Tuning a nanobody against a bacterial acyl carrier protein

The surface this nanobody covers on its target, a bacterial acyl carrier protein, is mostly helical, with loops at its edges. Exposed hydrophobic side chains lie in the middle, and acidic ones are scattered around them.

Target sequence: MQDFPIEELYRIMSEVFMQYDFAFRPDMGAKDVPGWDSLNHSVLMMDIGNATGVDLSPEETAKLPSIGALHALILERMAQLG

Starting nanobody: QVQLVESGGGLVQPGGSLRLSCVASGFILSSYNMNWFRQAPGKEREFVAGVRLRTGRTYYADSVKGRFTVSRDDAKNTVYLQMNSLKPEDTGVYYCKRYSRSEGRNLWGQGTQVTVSS

Predicted complex (target, then binder):
């Protein structure tokens, strides 16, 4: 089983959003995170793909309510690759 | 070692065209999602275009849609950015970039300067 802890998602997010001292939490949505606009959301999905092999649609994932929901989806899709 | 090297920048008049190249060494470029960013003096880097090389799907910033196109040559381990109808606001240093899980950070090229000026 591949491992992808939420802390690694936070690291990817910090690189995408240039938020190196920001305290991410699982209950946050995009409006809670500075710099999380539609363009950076697409970059985030591409960087997640490089990290995990999971190819997530920016459009599909834009509807998710929180970082925690995104992380859960990533884990679900990683399990389907196995 | 792992490197990304951009080239093809230069000085061009408004309305002109340039093609940028991003050559990868130390990894197979077509196995990754690749991004083009640019940075104008005094501004933060901004996304320009991205490509999911496994699927070929491309994404563009609104400011460049219809003018810029990403393409690739897998045999040369190279991604291109064709820039048409260039405007002064396209001026900046252009970088290609890939997120690296093993390093926990983005890998950036050195950049190539594009100057659009009359």
């Amino acid at each position: 089983m591949q491992d992808f802890p939420i802390e690694e998602l936070y690291r990817i997010m910090s690189e995408v959003f240039m938020q190196y001292d920001f305290a991410f939490r699982p209950d946050m949505g995009a409006k809670d995170v500075p710099g999380w606009d539609s363009l950076n959301h697409s970059v985030l999905m591409m960087d997640i793909g490089n990290a995990t092999g999971v190819d997530l649609s920016p459009e599909e994932t834009a509807k998710l309510p929180s970082i925690g929901a995104l992380h859960a989806l990533i884990l679900e899709r990683m399990a389907q690759l196995g | 070692q792992v490197q990304l090297v951009e080239s093809g920048g230069g000085l061009v008049q408004p309305g002109g065209s340039l093609r940028l190249s991003c050559v990868a060494s130390g990894f197979i470029l077509s196995s990754y999602n690749m991004n083009w960013f640019r940075q104008a003096p005094g501004k933060e880097r901004e996304f320009v275009a991205g490509v999911r090389l496994r699927t070929g799907r491309t994404y563009y910033a609104d400011s460049v849609k219809g003018r810029f196109t990403v393409s690739r040559d897998d045999a040369k381990n190279t991604v291109y950015l064709q820039m048409n109808s260039l405007k002064p606001e396209d001026t900046g240093v252009y970088y290609c970039k890939r997120y690296s899980r093993s390093e926990g950070r983005n890998l950036w090229g050195q950049g190539t300067q594009v100057t659009v000026s009359s």

Residues are numbered sequentially along each chain, not by an antibody scheme. Nothing here is measured in a lab: a model predicts every structure and every outcome.

At the start, the binder's Asn33 and Tyr59 lie against the target's Met46, and its framework Phe47 covers Leu39 and Val43. Binder residues Arg52, Arg57, Lys97 and Arg101 form salt bridges with the target's Asp55, Glu59, Asp47 and Glu8, respectively. Each round mutates the running best and is compared with it.

Round 1 makes R57Y/Y59F in CDR2, which seems to help predicted binding. Tyr57 gives up the salt bridge to the target's Glu59. Phe59, a tyrosine without its hydroxyl, stays on the target's Ser42 and Met46 but leaves Pro58, while the binder's Asn33 gains a hydrogen bond to Asp55. A less polar ring may suit the methionine, though neither mutation is tested alone. Both are carried forward.

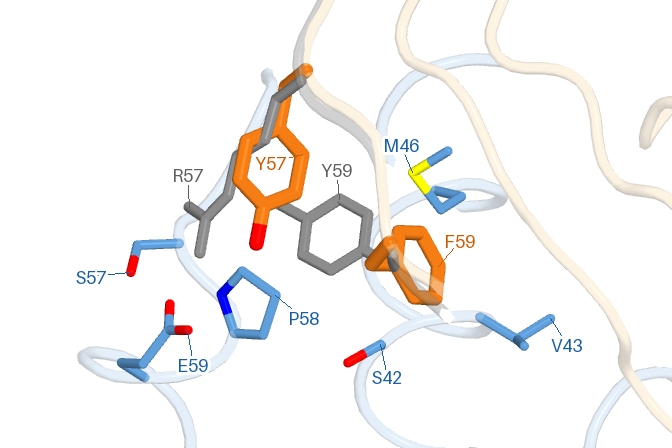
R57Y/Y59F near the target's Ser42, Met46, Pro58 and Glu59, with old side chains gray, new ones orange and target residues blue. Here and below, any dashes link polar atoms that lie close in one sampled model; a bond that most other predictions lack is treated as absent in the text.

Round 2 makes N106S in CDR3, and the nanobody is predicted to bind better. Asn106 only grazes the target's Glu15 and Asp47, whereas Ser106 hydrogen-bonds to Glu15 through both backbone and side chain. The binder's Arg101 also settles against Glu8. The shorter side chain probably lets the loop approach the carboxylate. Ser106 joins the running best.

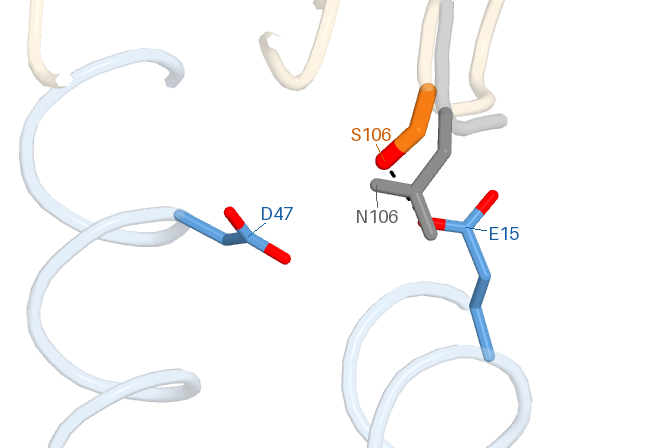
N106S beside the target's Glu15 and Asp47.

In round 3, with R52H/Y99Q, predicted binding deteriorates sharply. In CDR2, Arg52 lies against the target's Met46 and Asp55 and hydrogen-bonds to the Leu56 backbone. In CDR3, Tyr99 covers Ile12, Asp47 and Ala51. Histidine lacks arginine's reach and glutamine lacks a broad ring, so either could be responsible. The model cannot place the variant reliably, and it is dropped.

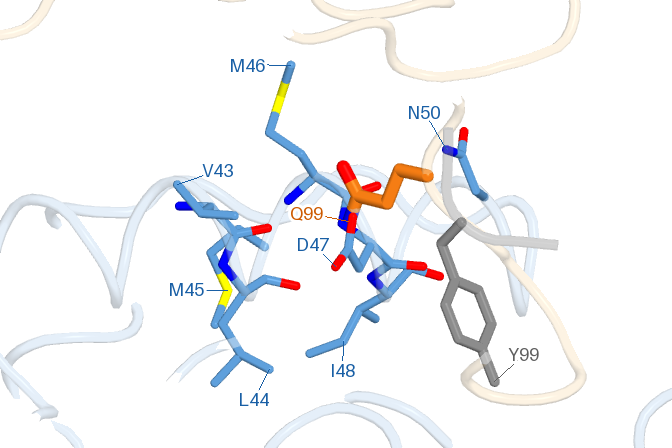
Y99Q overlaid on the earlier pose, near the target's Met46, Asp47 and Asn50.

Round 4 brings R54L/S106D, which likely loses to the running best on computed binding, and by a wide margin. Leucine cannot keep the salt bridge from CDR2's Arg54 to the target's Asp55, and aspartate puts a negative charge where Ser106 bonds to Glu15. Both look unfavorable, but no dependable pose emerges to show their effects.

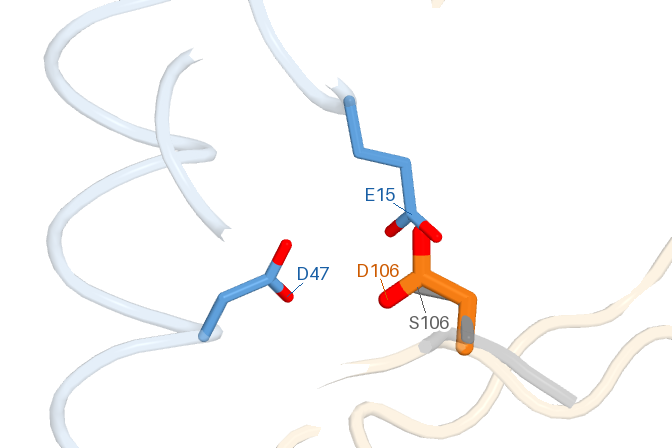
S106D overlaid on the earlier pose, beside the target's Glu15 and Asp47.

Round 5 makes R98V/Y99F in CDR3, which seems to hurt predicted binding. Position 98 only brushes the target's Asn50, before and after. Phe99 keeps the tyrosine's contacts and adds packing and a backbone hydrogen bond with Asn50, while the binder's Gly104 bonds to Arg11. However, the binder's Arg101 loses its hold on Glu8 and the Asp3 backbone. That loss may outweigh the gains, and the pair is rejected.

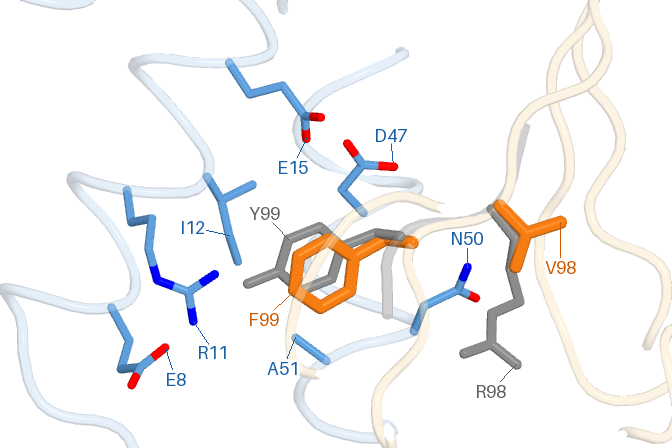
R98V/Y99F among the target's Glu8, Ile12, Asp47, Asn50 and Ala51.

Round 6 tries N35V/R101Y, and the nanobody is expected to bind far worse. Asn35, in CDR1, is only at the fringe of the target's Met46 and Asp47. Arg101 pairs with Glu8 and hydrogen-bonds to the backbones of Asp3 and Ala51, a role neutral tyrosine is unlikely to fill. The variant's placement is uncertain, and the valine may contribute too.

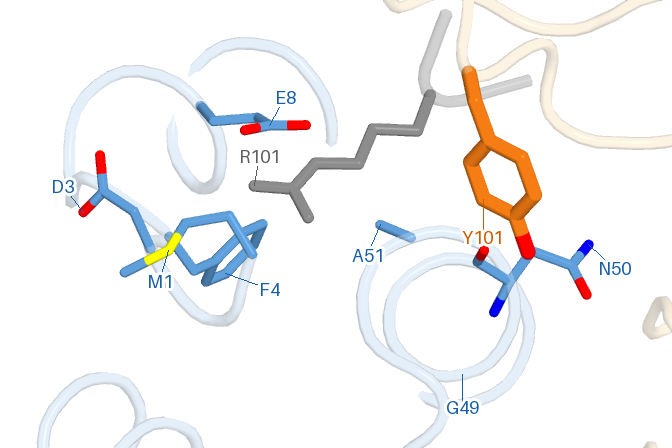
R101Y overlaid on the earlier pose, near the target's Asp3, Glu8 and Ala51.

With N33A/Y57R in round 7, predicted binding improves. Ala33, in CDR1, gives up the asparagine's hydrogen bonds to the target's Asp55 and Met46 backbone, but still touches Met46 and keeps its own backbone bond to Asn50. Tyr57 has no lasting contact, and the returning Arg57 restores the salt bridge to Glu59. The binder's Asn35 and Phe47 now reach Met46, while Arg52 shifts from that residue to the Met45 backbone. Closer packing, the restored charge pair or both could explain the gain. This becomes the running best.

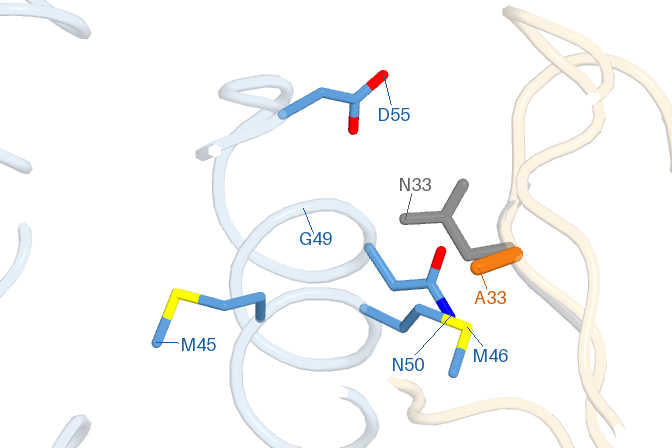
N33A beside the target's Met46, Asn50 and Asp55.

Round 8 makes R54D/K97R, which likely falls far behind the running best in modelled binding. Arg54 now bonds to the target's Gly49 backbone, rests on Gly53 and pairs with Asp55, which an aspartate would probably repel. Arginine keeps the charge that CDR3's Lys97 offers Asp47, but is bulkier. Without a trustworthy pose, their effects stay unresolved.

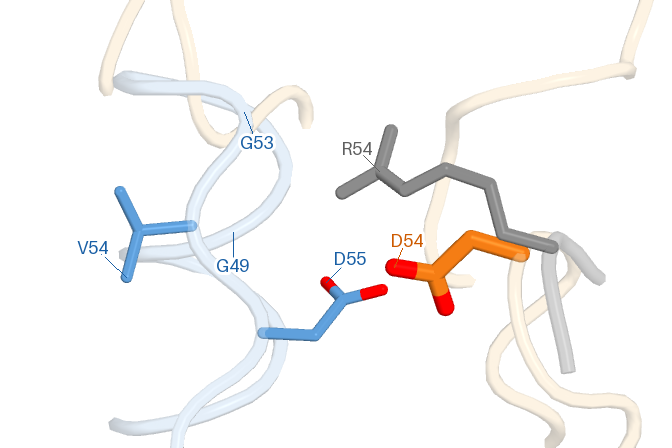
R54D overlaid on the earlier pose, near the target's Gly49, Gly53 and Asp55.

Round 9 makes G50E in CDR2, which seems to hurt predicted binding badly. Gly50 hardly contacts the target's Met46, yet this mutation alone leaves the model unable to settle on a complex. Glutamate probably forces bulk and charge into a tight, hydrophobic space. A residue with little contact is not necessarily free to change.

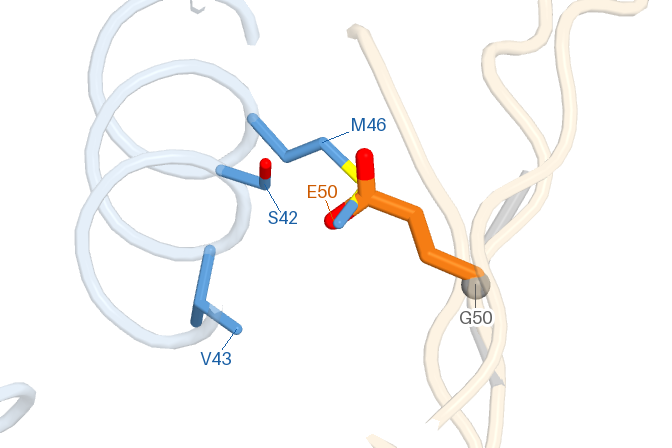
G50E overlaid on the earlier pose, near the target's Ser42, Val43 and Met46.

Round 10 tries Y32I/R101Y, and the nanobody is predicted to bind much worse. Isoleucine replaces the CDR1 ring that rests on the target's Asn50, and tyrosine again removes the charge facing Glu8. No reliable pose results. Two setbacks with R101Y cast suspicion on it, but each includes another mutation.

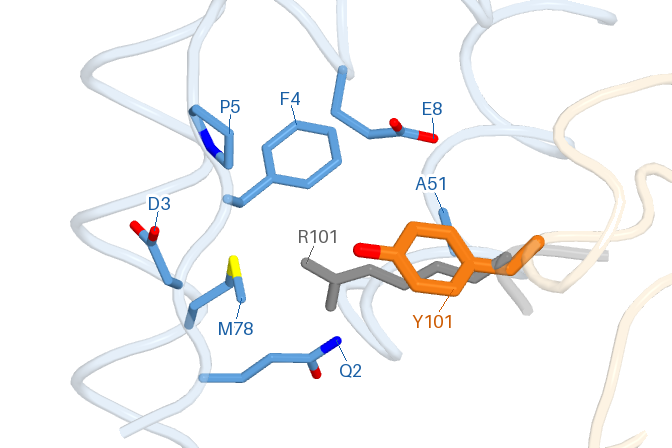
R101Y near the target's Asp3, Glu8 and Ala51.

After A33E/S106R in round 11, computed binding drops steeply, and the pose is unresolved. Ala33 sits against the target's Met46 and Asn50, and Ser106 bonds to Glu15. Arginine might look a natural partner for Glu15, but both replacements are much longer than the originals, and crowding at either site could be the cause.

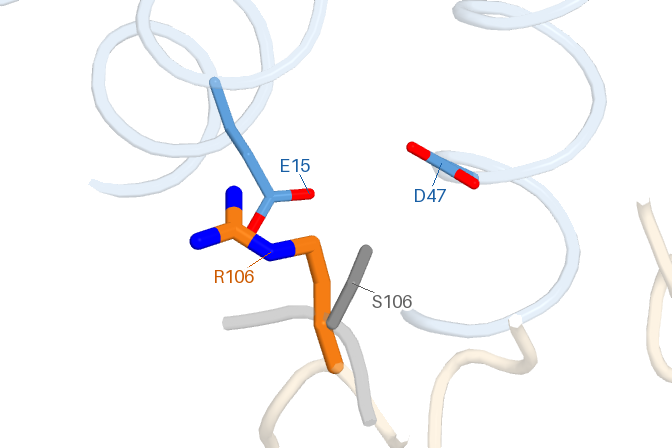
S106R overlaid on the earlier pose, beside the target's Glu15 and Asp47.

In round 12, R54K/F59S likely loses heavily to the running best on predicted binding. Lys54 keeps the charge but holds none of the arginine's contacts with the target's Gly49, Gly53 and Asp55. Ser59 only skims Met46, where Phe59 spans Ser42, Met46 and Pro58. The binder's Arg52 also lets go of Met45, and Arg101 loses its bond to Ala51. Charge alone appears insufficient at position 54, though the missing ring may matter as much.

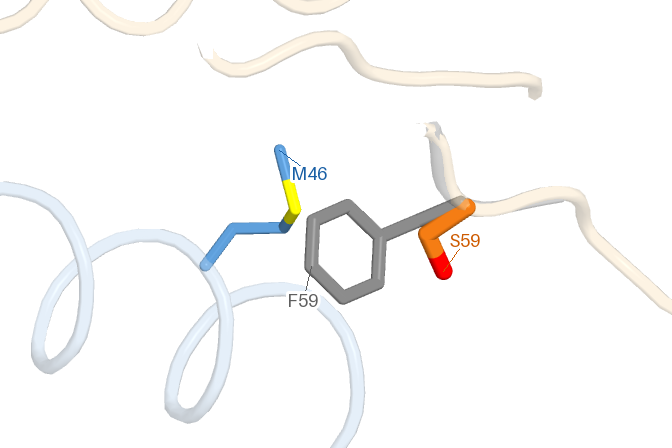
F59S beside the target's Met46, with the old binder overlaid on the new pose.

Round 13 makes Y32L, which seems to do great harm to predicted binding. Leu32 still rests on the target's Asn50, so its own contact does not explain the result. The losses are in CDR2, where Arg52 releases the target's Met45 backbone and Arg54 releases Gly49 and Gly53. The tyrosine ring may help position that neighboring loop.

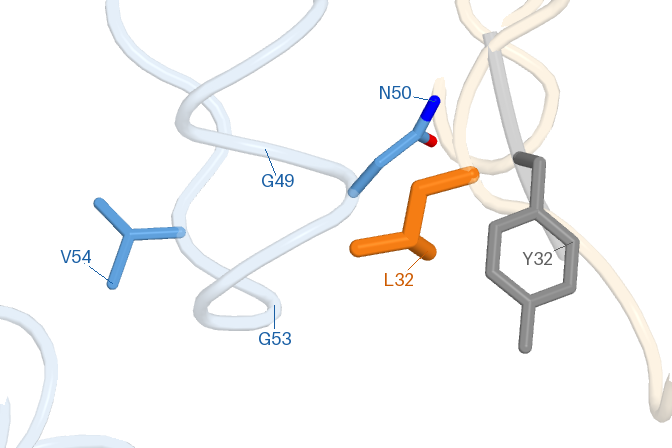
Y32L near the target's Gly49, Asn50 and Gly53.

Round 14 tries Y99N/S106D, and the nanobody is modelled to bind far worse, with no credible pose. Asparagine is probably too small and polar to replace Tyr99 across the target's Ile12 and Ala51, and Asp106 again brings an acid toward Glu15. Either could account for the decline.

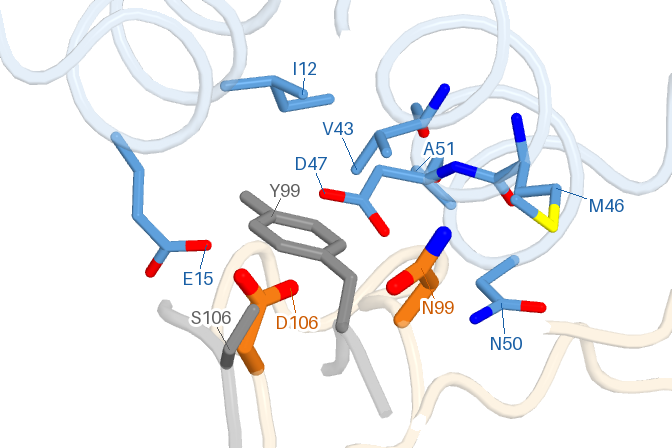
Y99N/S106D overlaid on the earlier pose, near the target's Ile12, Glu15, Asp47 and Ala51.

With A33E/F59Y in round 15, predicted binding deteriorates greatly. Glu33 keeps the alanine's contacts and adds packing against the target's Asn50, while Tyr59 holds Met46 and Pro58 but leaves Ser42. The binder's Arg52 regains Met46, but Arg54 loses Gly53 and its salt bridge to Asp55. The new acid may disturb that charge pair, though the restored hydroxyl could also play a part.

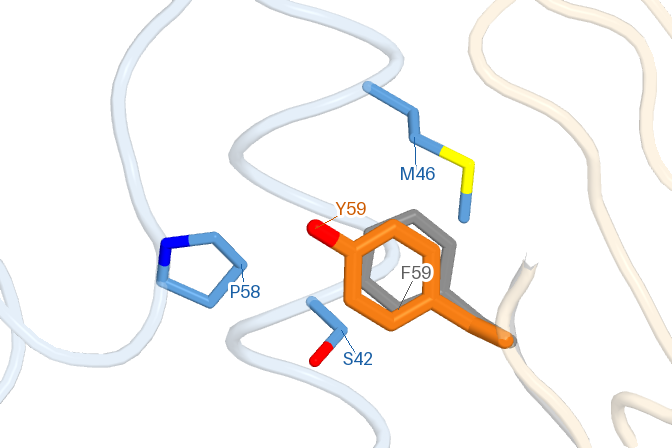
F59Y beside the target's Ser42, Met46 and Pro58.

Round 16 makes G50D/R101K, which likely trails the running best by a long way in computed binding. The complex cannot be placed with confidence. Aspartate puts an acid near the target's Met46, as G50E does. Lysine could still pair with Glu8, but lacks the forked tip that may let Arg101 also bond to Asp3 and Ala51. Its own cost is unknown.

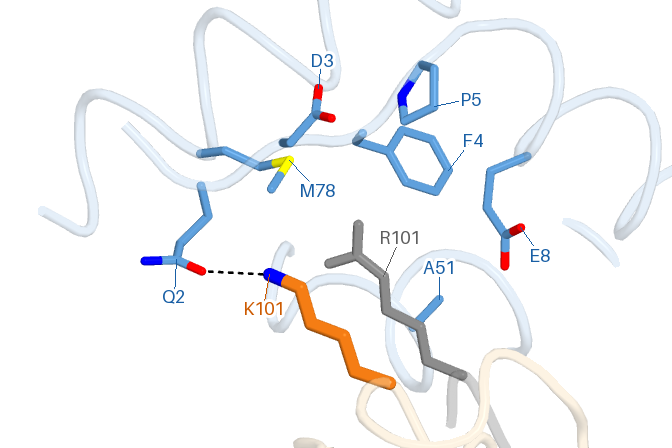
R101K near the target's Asp3, Glu8 and Ala51.

The best design overall is the one from round 7, carrying N33A/Y59F/N106S, with Arg57 back as it began. It is predicted to bind far better than the starting nanobody, and its modelled interface is confident.

Final nanobody: QVQLVESGGGLVQPGGSLRLSCVASGFILSSYAMNWFRQAPGKEREFVAGVRLRTGRTFYADSVKGRFTVSRDDAKNTVYLQMNSLKPEDTGVYYCKRYSRSEGRSLWGQGTQVTVSS

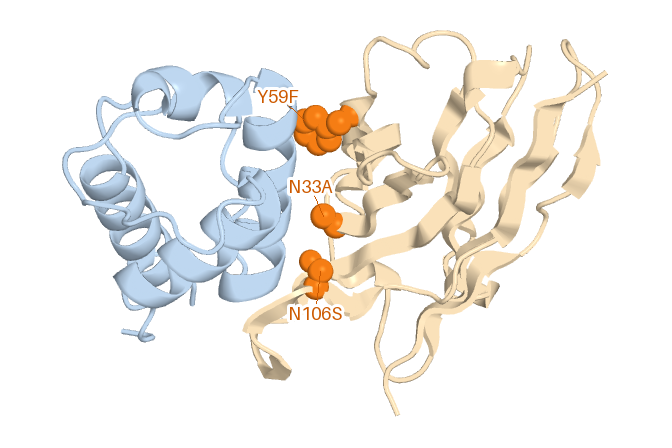
The whole final complex, with the target pale blue, the binder pale orange and the N33A/Y59F/N106S side chains as orange spheres.

The predictions favor a close, largely hydrophobic fit around the target's Met46, supplied by the binder's Ala33, Phe47 and Phe59, with Gly50 left small. They favor keeping Tyr32 against the target's Asn50 and Tyr99 over Ile12 and Ala51. At the acidic rim, the favored binder offers Arg52 and Arg54 to Asp55, Arg57 to Glu59, Lys97 to Asp47, Arg101 to Glu8, and a small hydrogen-bonding Ser106 to Glu15.

The predictions argue most directly against glutamate at binder position 50 and leucine at 32, each tested alone. On the weaker evidence of paired mutations, they also advise against acids at 33, 54 and 106, against small or polar replacements for the rings at 59 and 99, and against trading away the arginines that bond to the target's backbone, even for lysine.